# Design review: a nanobody against a tetratricopeptide repeat protein

## The starting interface

The starting design was a 126-residue nanobody set against a mostly helical surface of a tetratricopeptide repeat protein.

Nanobody: QVQLVESGGGLVQAGDSLRLSCAASGRTSENYVDGWFRQALGKEREFVAVIVWSGRLIYYTDSVKGRFTISRDNAKNTVYLQMNSLKPEDTAVYYCARGDPYYTDNVYDFLDYDYWGQGTQVTVSS

Target, possibly a single domain of the protein: MTTTTDPKFPDVEVQLTGEDGNAFFIVARVRKALERAGHREEAKQFFDQALKGTYDELIQTCMEWVTVH

Here is the predicted structure of the unmutated complex.
Amino acid sequence: MTTTTDPKFPDVEVQLTGEDGNAFFIVARVRKALERAGHREEAKQFFDQALKGTYDELIQTCMEWVTVH
Amino acid sequence: QVQLVESGGGLVQAGDSLRLSCAASGRTSENYVDGWFRQALGKEREFVAVIVWSGRLIYYTDSVKGRFTISRDNAKNTVYLQMNSLKPEDTAVYYCARGDPYYTDNVYDFLDYDYWGQGTQVTVSS
């Protein structure tokens, strides 16, 4: 069964670049976007979840939480 | 507060291997990154390798890929740097560092790490 629902915060948008595919840069970008949108507690939850996994799992977590471009 | 202590440095010949250890003590957050940096005489401190606390994310600077391996033993709260096929250009003081990835925007930048060891000298003679 696929999870094709909208992200938790669809109005929070993050641009990911292939040149900087480093996981740490990606999670920091998403964390800051969530914080700027007023979701400080949720940014911590995202951060903890994202860093538990592999790179691919981290990308999936980003897409589950915010709108990724 | 976290204290970091490096060990395992020394004088070796080109082609040799050496294993550095970084023992951590004290309280830390649940999520942290450990990095190895090195500083050759007259040069800026440069990134070598980083590992996340889970061990699932690891990055190296290009010049050490395939020769160096970062790893960790969570039971001992220790991070290792296995350095194989050493070259004279690897000669440097090696530092371990620990940062909170929540606040560390650039894991390659030594300025973003909060805790540092004293450094251990690695000298590779030709």

Every structure and change in binding described here was computed, and none was measured. Residues are numbered sequentially along each chain, without an antibody scheme.

The binder's Val33, Val52, Tyr59 and Val107 gathered around target Phe24. In CDR2, Leu57 lay against target Ala23 and Tyr55. In CDR3, Pro101 and Tyr102 shared target Phe47, while Asp105 formed salt bridges with target Arg31 and Lys32. Each mutant was made from the incumbent, the best binder up to that point.

## CDR2 and CDR3 around target Phe47 and Leu51

Tryptophan in place of Val52 was predicted to be deleterious. The indole kept valine's contact with target Phe24, reached target Leu51 and hydrogen-bonded to its backbone, but binder Arg56 came away from target Gly53. The ring may have been too bulky to fit without disturbing CDR2.

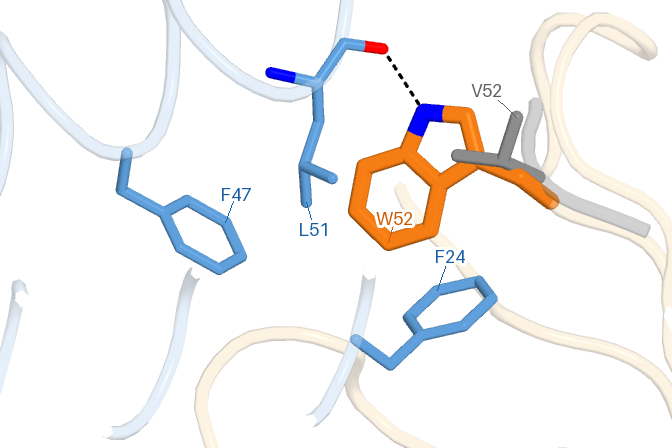
Tryptophan (orange) in place of Val52 (gray), with target Phe24, Phe47 and Leu51 (blue). The close-ups each come from a single predicted structure, whose polar contacts are dashed; only those that persist from model to model count as bonds in the text.

Lysine in place of Arg56, with tryptophan in place of Tyr102, gave a predicted gain and became the incumbent. Lys56 rested against target Gly53 and Thr54, giving up arginine's salt bridge to target Glu57 and hydrogen bond to target Lys52. Trp102 lost tyrosine's hydrogen bonds to target Arg31 and Glu35 but extended its packing to target Ala43. Broader nonpolar contact may have outweighed the polar losses, though neither substitution was tested alone.

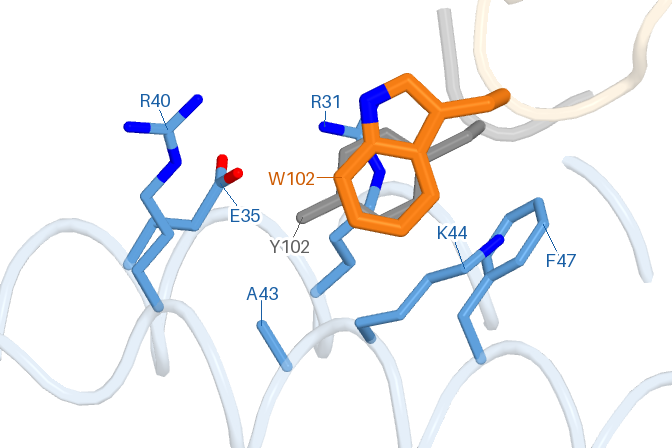
Tryptophan in place of Tyr102, with target Arg31, Glu35, Ala43, Lys44 and Phe47.

Aspartate in place of Ser54 brought a large predicted loss. Serine had only grazed target Leu51 and Lys52, and the mutant could not be placed reliably on the target. Despite the nearby lysine, a carboxylate may have been costly to shield from water there.

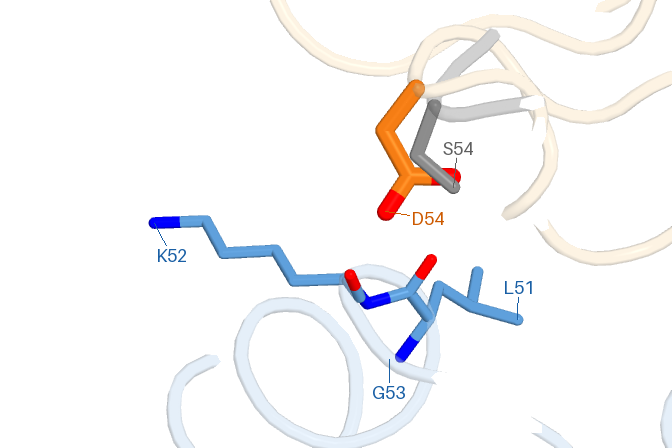
Aspartate in place of Ser54, with target Leu51, Lys52 and Gly53.

With tryptophan in place of Pro101 and glutamate in place of Trp102, the predicted effect was strongly negative. Both original residues had leaned on target Phe47, and no dependable complex emerged without them. Crowding at 101 and charge against a nonpolar patch at 102 were both plausible causes.

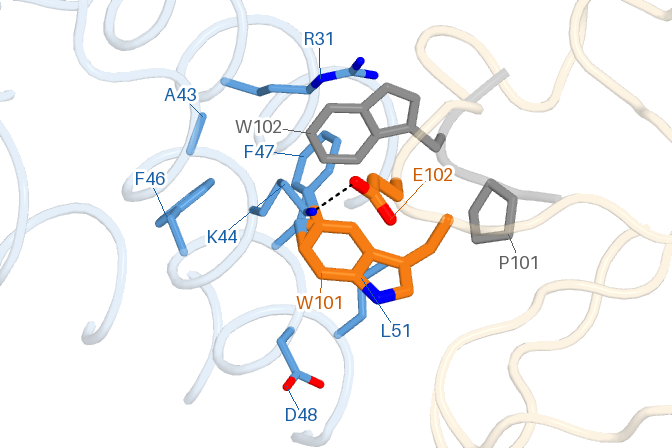
Tryptophan in place of Pro101 and glutamate in place of Trp102, with target Arg31, Lys44, Phe47 and Leu51.

Tyrosine in place of Leu57 produced a predicted loss. It kept target Ala23 and Tyr55, added Phe24 and Leu51, and hydrogen-bonded to the target backbone at Gly53 and Thr54. Elsewhere, binder Asn31, Lys56 and Pro101 lost their respective contacts with target Asp48, Thr54 and Leu51, suggesting that the ring was accommodated at their expense.

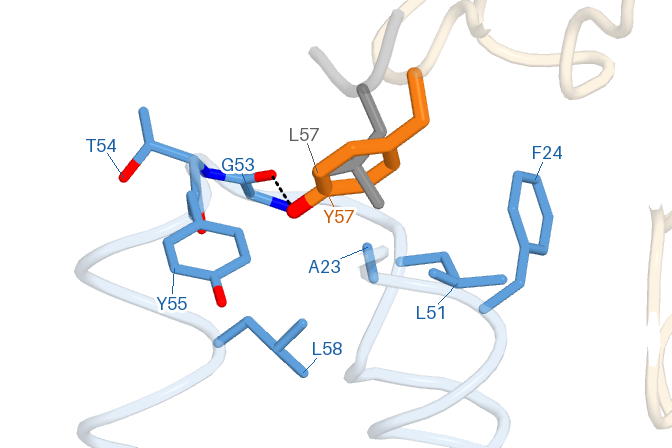
Tyrosine in place of Leu57, with target Ala23, Phe24, Gly53, Thr54 and Tyr55.

Serine in place of Tyr59, together with glycine in place of Pro101, was predicted to be deleterious. Serine retained target Phe24 but lost Asn22 and the hydrogen bond to the Ala23 backbone. Glycine scarcely reached target Phe47 and left Leu51. Either truncation could have cost useful packing.

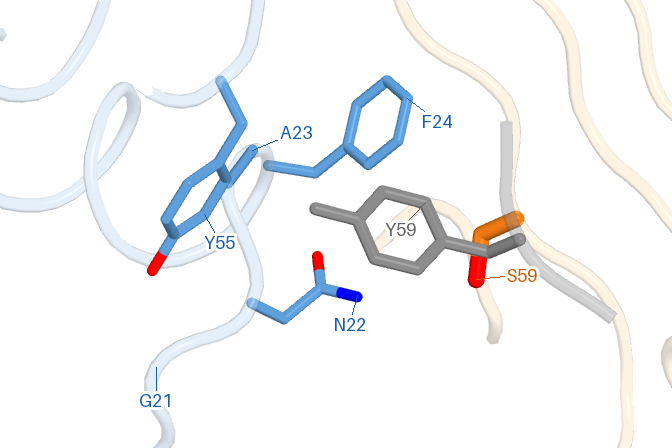
Serine in place of Tyr59, with target Asn22, Ala23 and Phe24.

## The CDR2 edge beside target Lys52

A mutant with tyrosine in place of Trp53, glutamate in place of Ser54 and threonine in place of Lys56 showed a large predicted loss. The original residues had lined the target from Leu51 to Thr54, whereas the mutant's position was too uncertain to assign contacts. An acid at binder position 54 was again a suspect, although it was not isolated here.

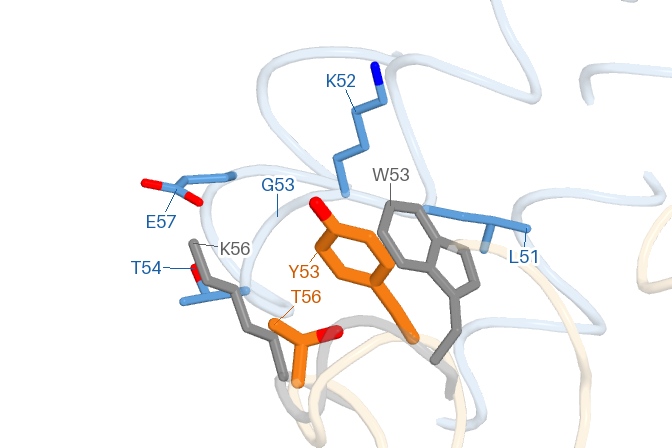
Threonine in place of Lys56 and tyrosine in place of Trp53, with target Lys52, Gly53, Thr54 and Glu57.

A mutant with lysine in place of Trp53, threonine in place of Ile58 and valine in place of Thr104 was predicted to be beneficial and became the incumbent. Lys53 gave up tryptophan's contact with target Lys52, Thr58 just brushed target Phe24, and position 104 still had no steady partner. Binder Val50 now met target Phe24, and binder Leu57 reached target Leu51 and Leu58, while the binder's Tyr59 and Tyr108 lost hydrogen bonds. The benefit may have come indirectly, from the interface settling differently.

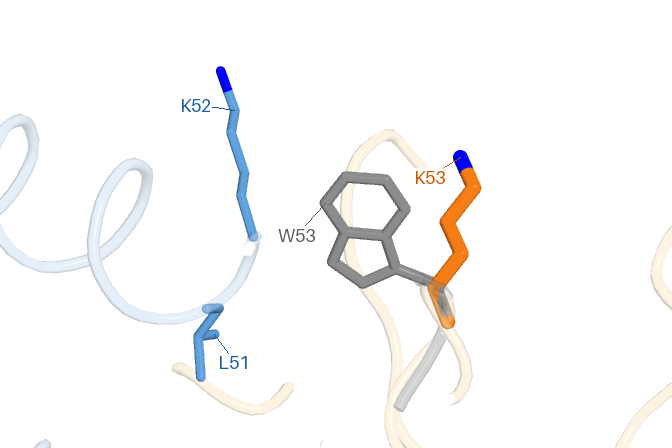
Lysine in place of Trp53, with target Leu51 and Lys52.

## The nonpolar surface around target Phe24

Aspartate in place of Val52, with phenylalanine in place of Pro101, was predicted to be neutral, so the incumbent stayed. Aspartate still touched target Phe24, and phenylalanine added that ring to proline's partners, target Phe47 and Leu51. Extra packing might have offset the cost of a charge in nonpolar surroundings.

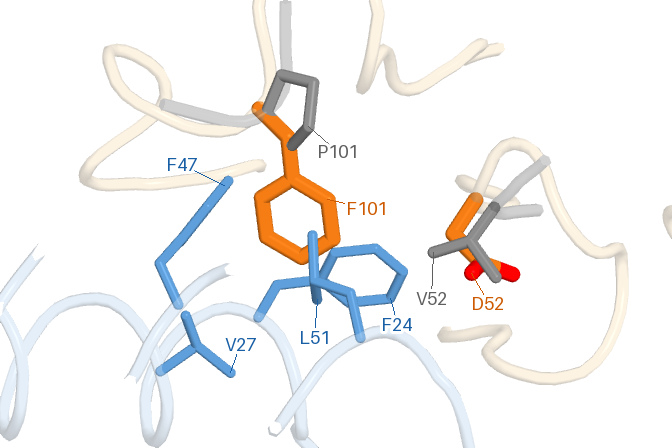
Phenylalanine in place of Pro101 and aspartate in place of Val52, with target Phe24, Phe47 and Leu51.

For serine in place of Asn31 and arginine in place of Leu57, the predicted effect was strongly negative. No trustworthy arrangement of the complex was found. Asn31 had only skimmed target Asp48, whereas Leu57 had nestled among target Ala23, Leu51, Thr54, Tyr55 and Leu58. A long, charged side chain in that largely nonpolar site seemed the likelier cause.

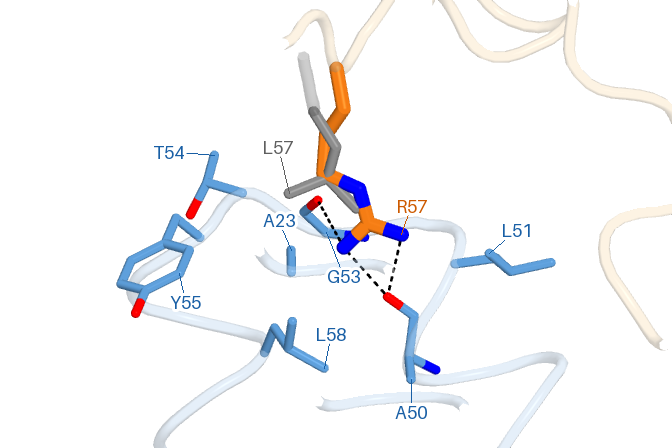
Arginine in place of Leu57, with target Ala23, Leu51, Tyr55 and Leu58.

Serine in place of Tyr59, this time with isoleucine in place of Pro101, gave a predicted loss. Serine hydrogen-bonded to target Asn22 and kept Phe24 but no longer reached Gly21. Isoleucine preserved proline's contacts and added target Phe24. Both Ser59 mutants had now fallen short, pointing tentatively to the missing tyrosine ring.

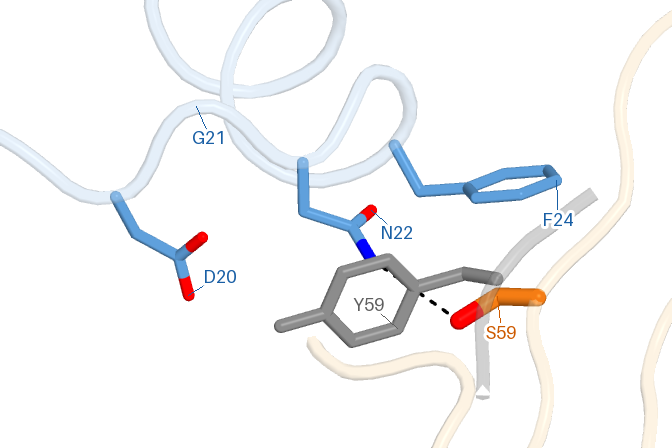
Serine in place of Tyr59, with target Gly21, Asn22 and Phe24.

Combining asparagine in place of Val50, arginine in place of Lys56 and tryptophan in place of Tyr59 was predicted to be deleterious. Arginine recovered the salt bridge to target Glu57 but left Thr54. Tryptophan lost tyrosine's contact with target Phe24, while asparagine set a polar amide against that ring. Poorer nonpolar cover of target Phe24 was one possible explanation.

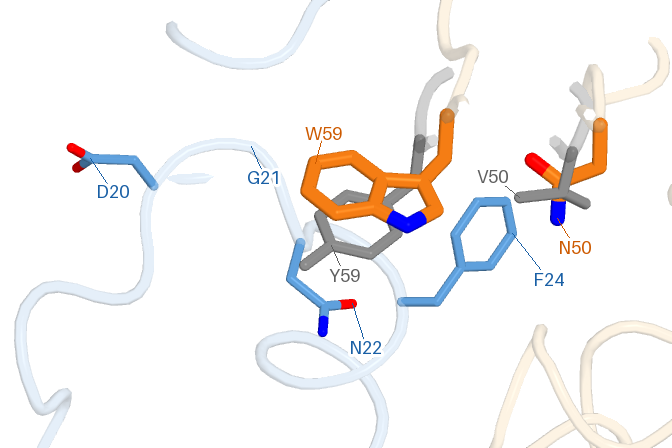
Tryptophan in place of Tyr59 and asparagine in place of Val50, with target Gly21, Asn22 and Phe24.

Asparagine in place of Tyr59 and leucine in place of Trp102 together caused a large predicted loss. Asparagine made only glancing contact with target Asn22 and Phe24. Leucine kept a backbone hydrogen bond to target Arg31, which Trp102 had regained, but its packing shrank to target Lys44. The smaller side chains probably could not cover what the aromatic rings had.

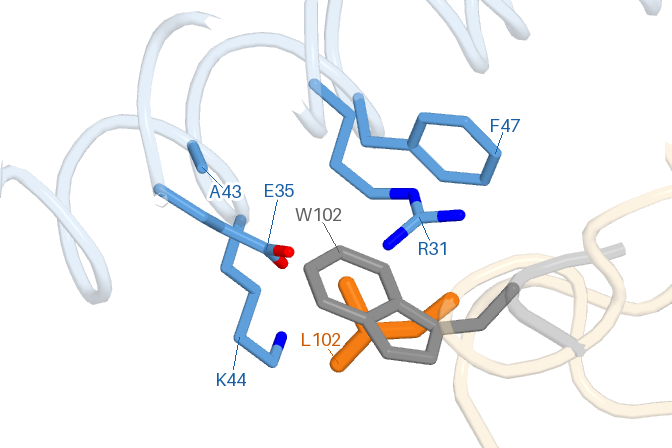
Leucine in place of Trp102, with target Arg31, Ala43, Lys44 and Phe47.

With leucine in place of Val52, the predicted effect was positive, and this mutant became the incumbent. Leucine kept target Phe24 and extended to Leu51. Binder Leu57 shifted from target Leu51 to Phe24, and binder Lys56 traded target Thr54 for a hydrogen bond to the target's Lys52 backbone. One extra carbon apparently supplied reach without tryptophan's bulk.

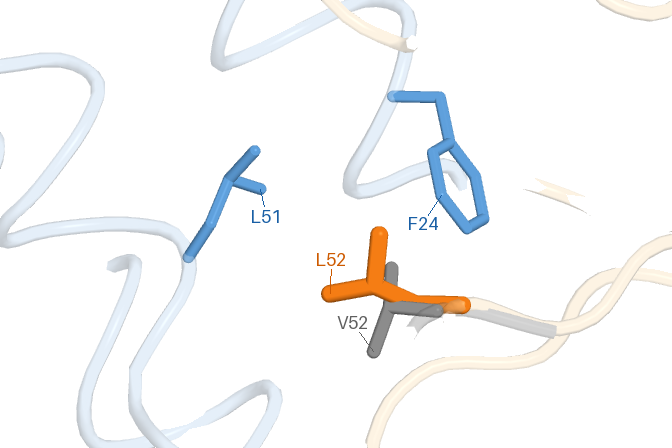
Leucine in place of Val52, with target Phe24 and Leu51.

Glycine in place of Leu57, with isoleucine in place of Tyr59, was predicted to be strongly deleterious. Glycine vacated the site at target Ala23 and Tyr55, and isoleucine met target Phe24 and Phe25 but lost Gly21 and Asn22. Binder Asp105 also lost its salt bridges, suggesting that the whole nanobody had shifted.

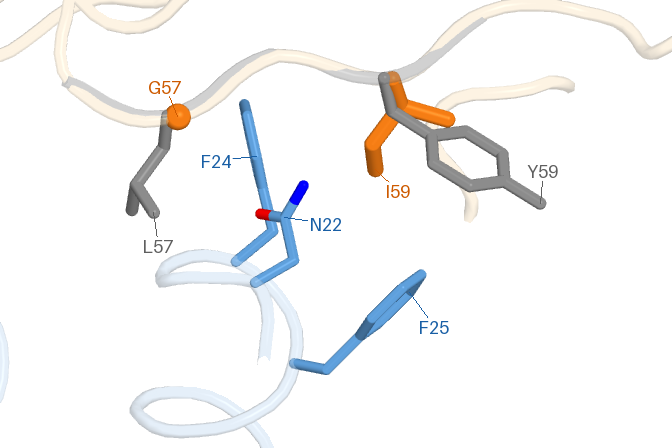
Glycine in place of Leu57 and isoleucine in place of Tyr59, with target Asn22, Phe24 and Phe25 and the old binder overlaid on the new pose.

Isoleucine in place of both Asn31 and Val50, with valine in place of Pro101, yielded a predicted loss. Position 31 remained peripheral, Ile50 kept target Phe24, and Val101 kept target Phe47 and Leu51. These nearly unchanged contacts did not explain the result.

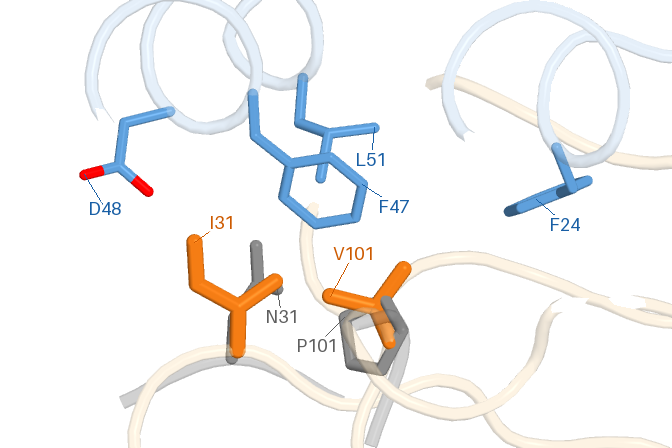
Valine in place of Pro101 and isoleucine in place of Asn31, with target Phe47, Asp48 and Leu51.

## The interface as a whole

The best design was the Leu52 mutant, which also carried Lys53, Lys56, Thr58, Trp102 and Val104. Its interface was confidently modelled, and its predicted gain over the start was large.

Final design: QVQLVESGGGLVQAGDSLRLSCAASGRTSENYVDGWFRQALGKEREFVAVILKSGKLTYYTDSVKGRFTISRDNAKNTVYLQMNSLKPEDTAVYYCARGDPWYVDNVYDFLDYDYWGQGTQVTVSS

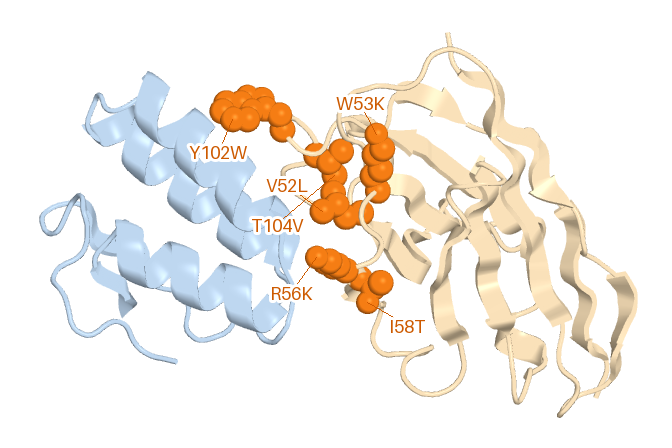
The final complex, with the target pale blue, the binder pale orange and side chains that differ from the start as orange spheres.

The predictions favored nonpolar cover for target Phe24, Phe47 and Leu51. On the binder, that meant medium-sized aliphatic side chains at Leu52 and Leu57, supported by valines at 33, 50 and 107, and aromatic rings at Tyr59 and Trp102. No mutant that replaced Pro101 improved on its incumbent. Polar contacts came from binder Lys56 to the target backbone and from binder Asp105 to target Arg31 and Lys32.

The predictions disfavored bulky aromatics at binder positions 52 and 57 and an acid at 54. Less directly, combined substitutions argued against arginine or glycine at 57 and against smaller or charged residues at 102 or smaller ones at 59. Side chains that fitted without displacing their neighbors seemed to matter more than added hydrogen bonds or salt bridges.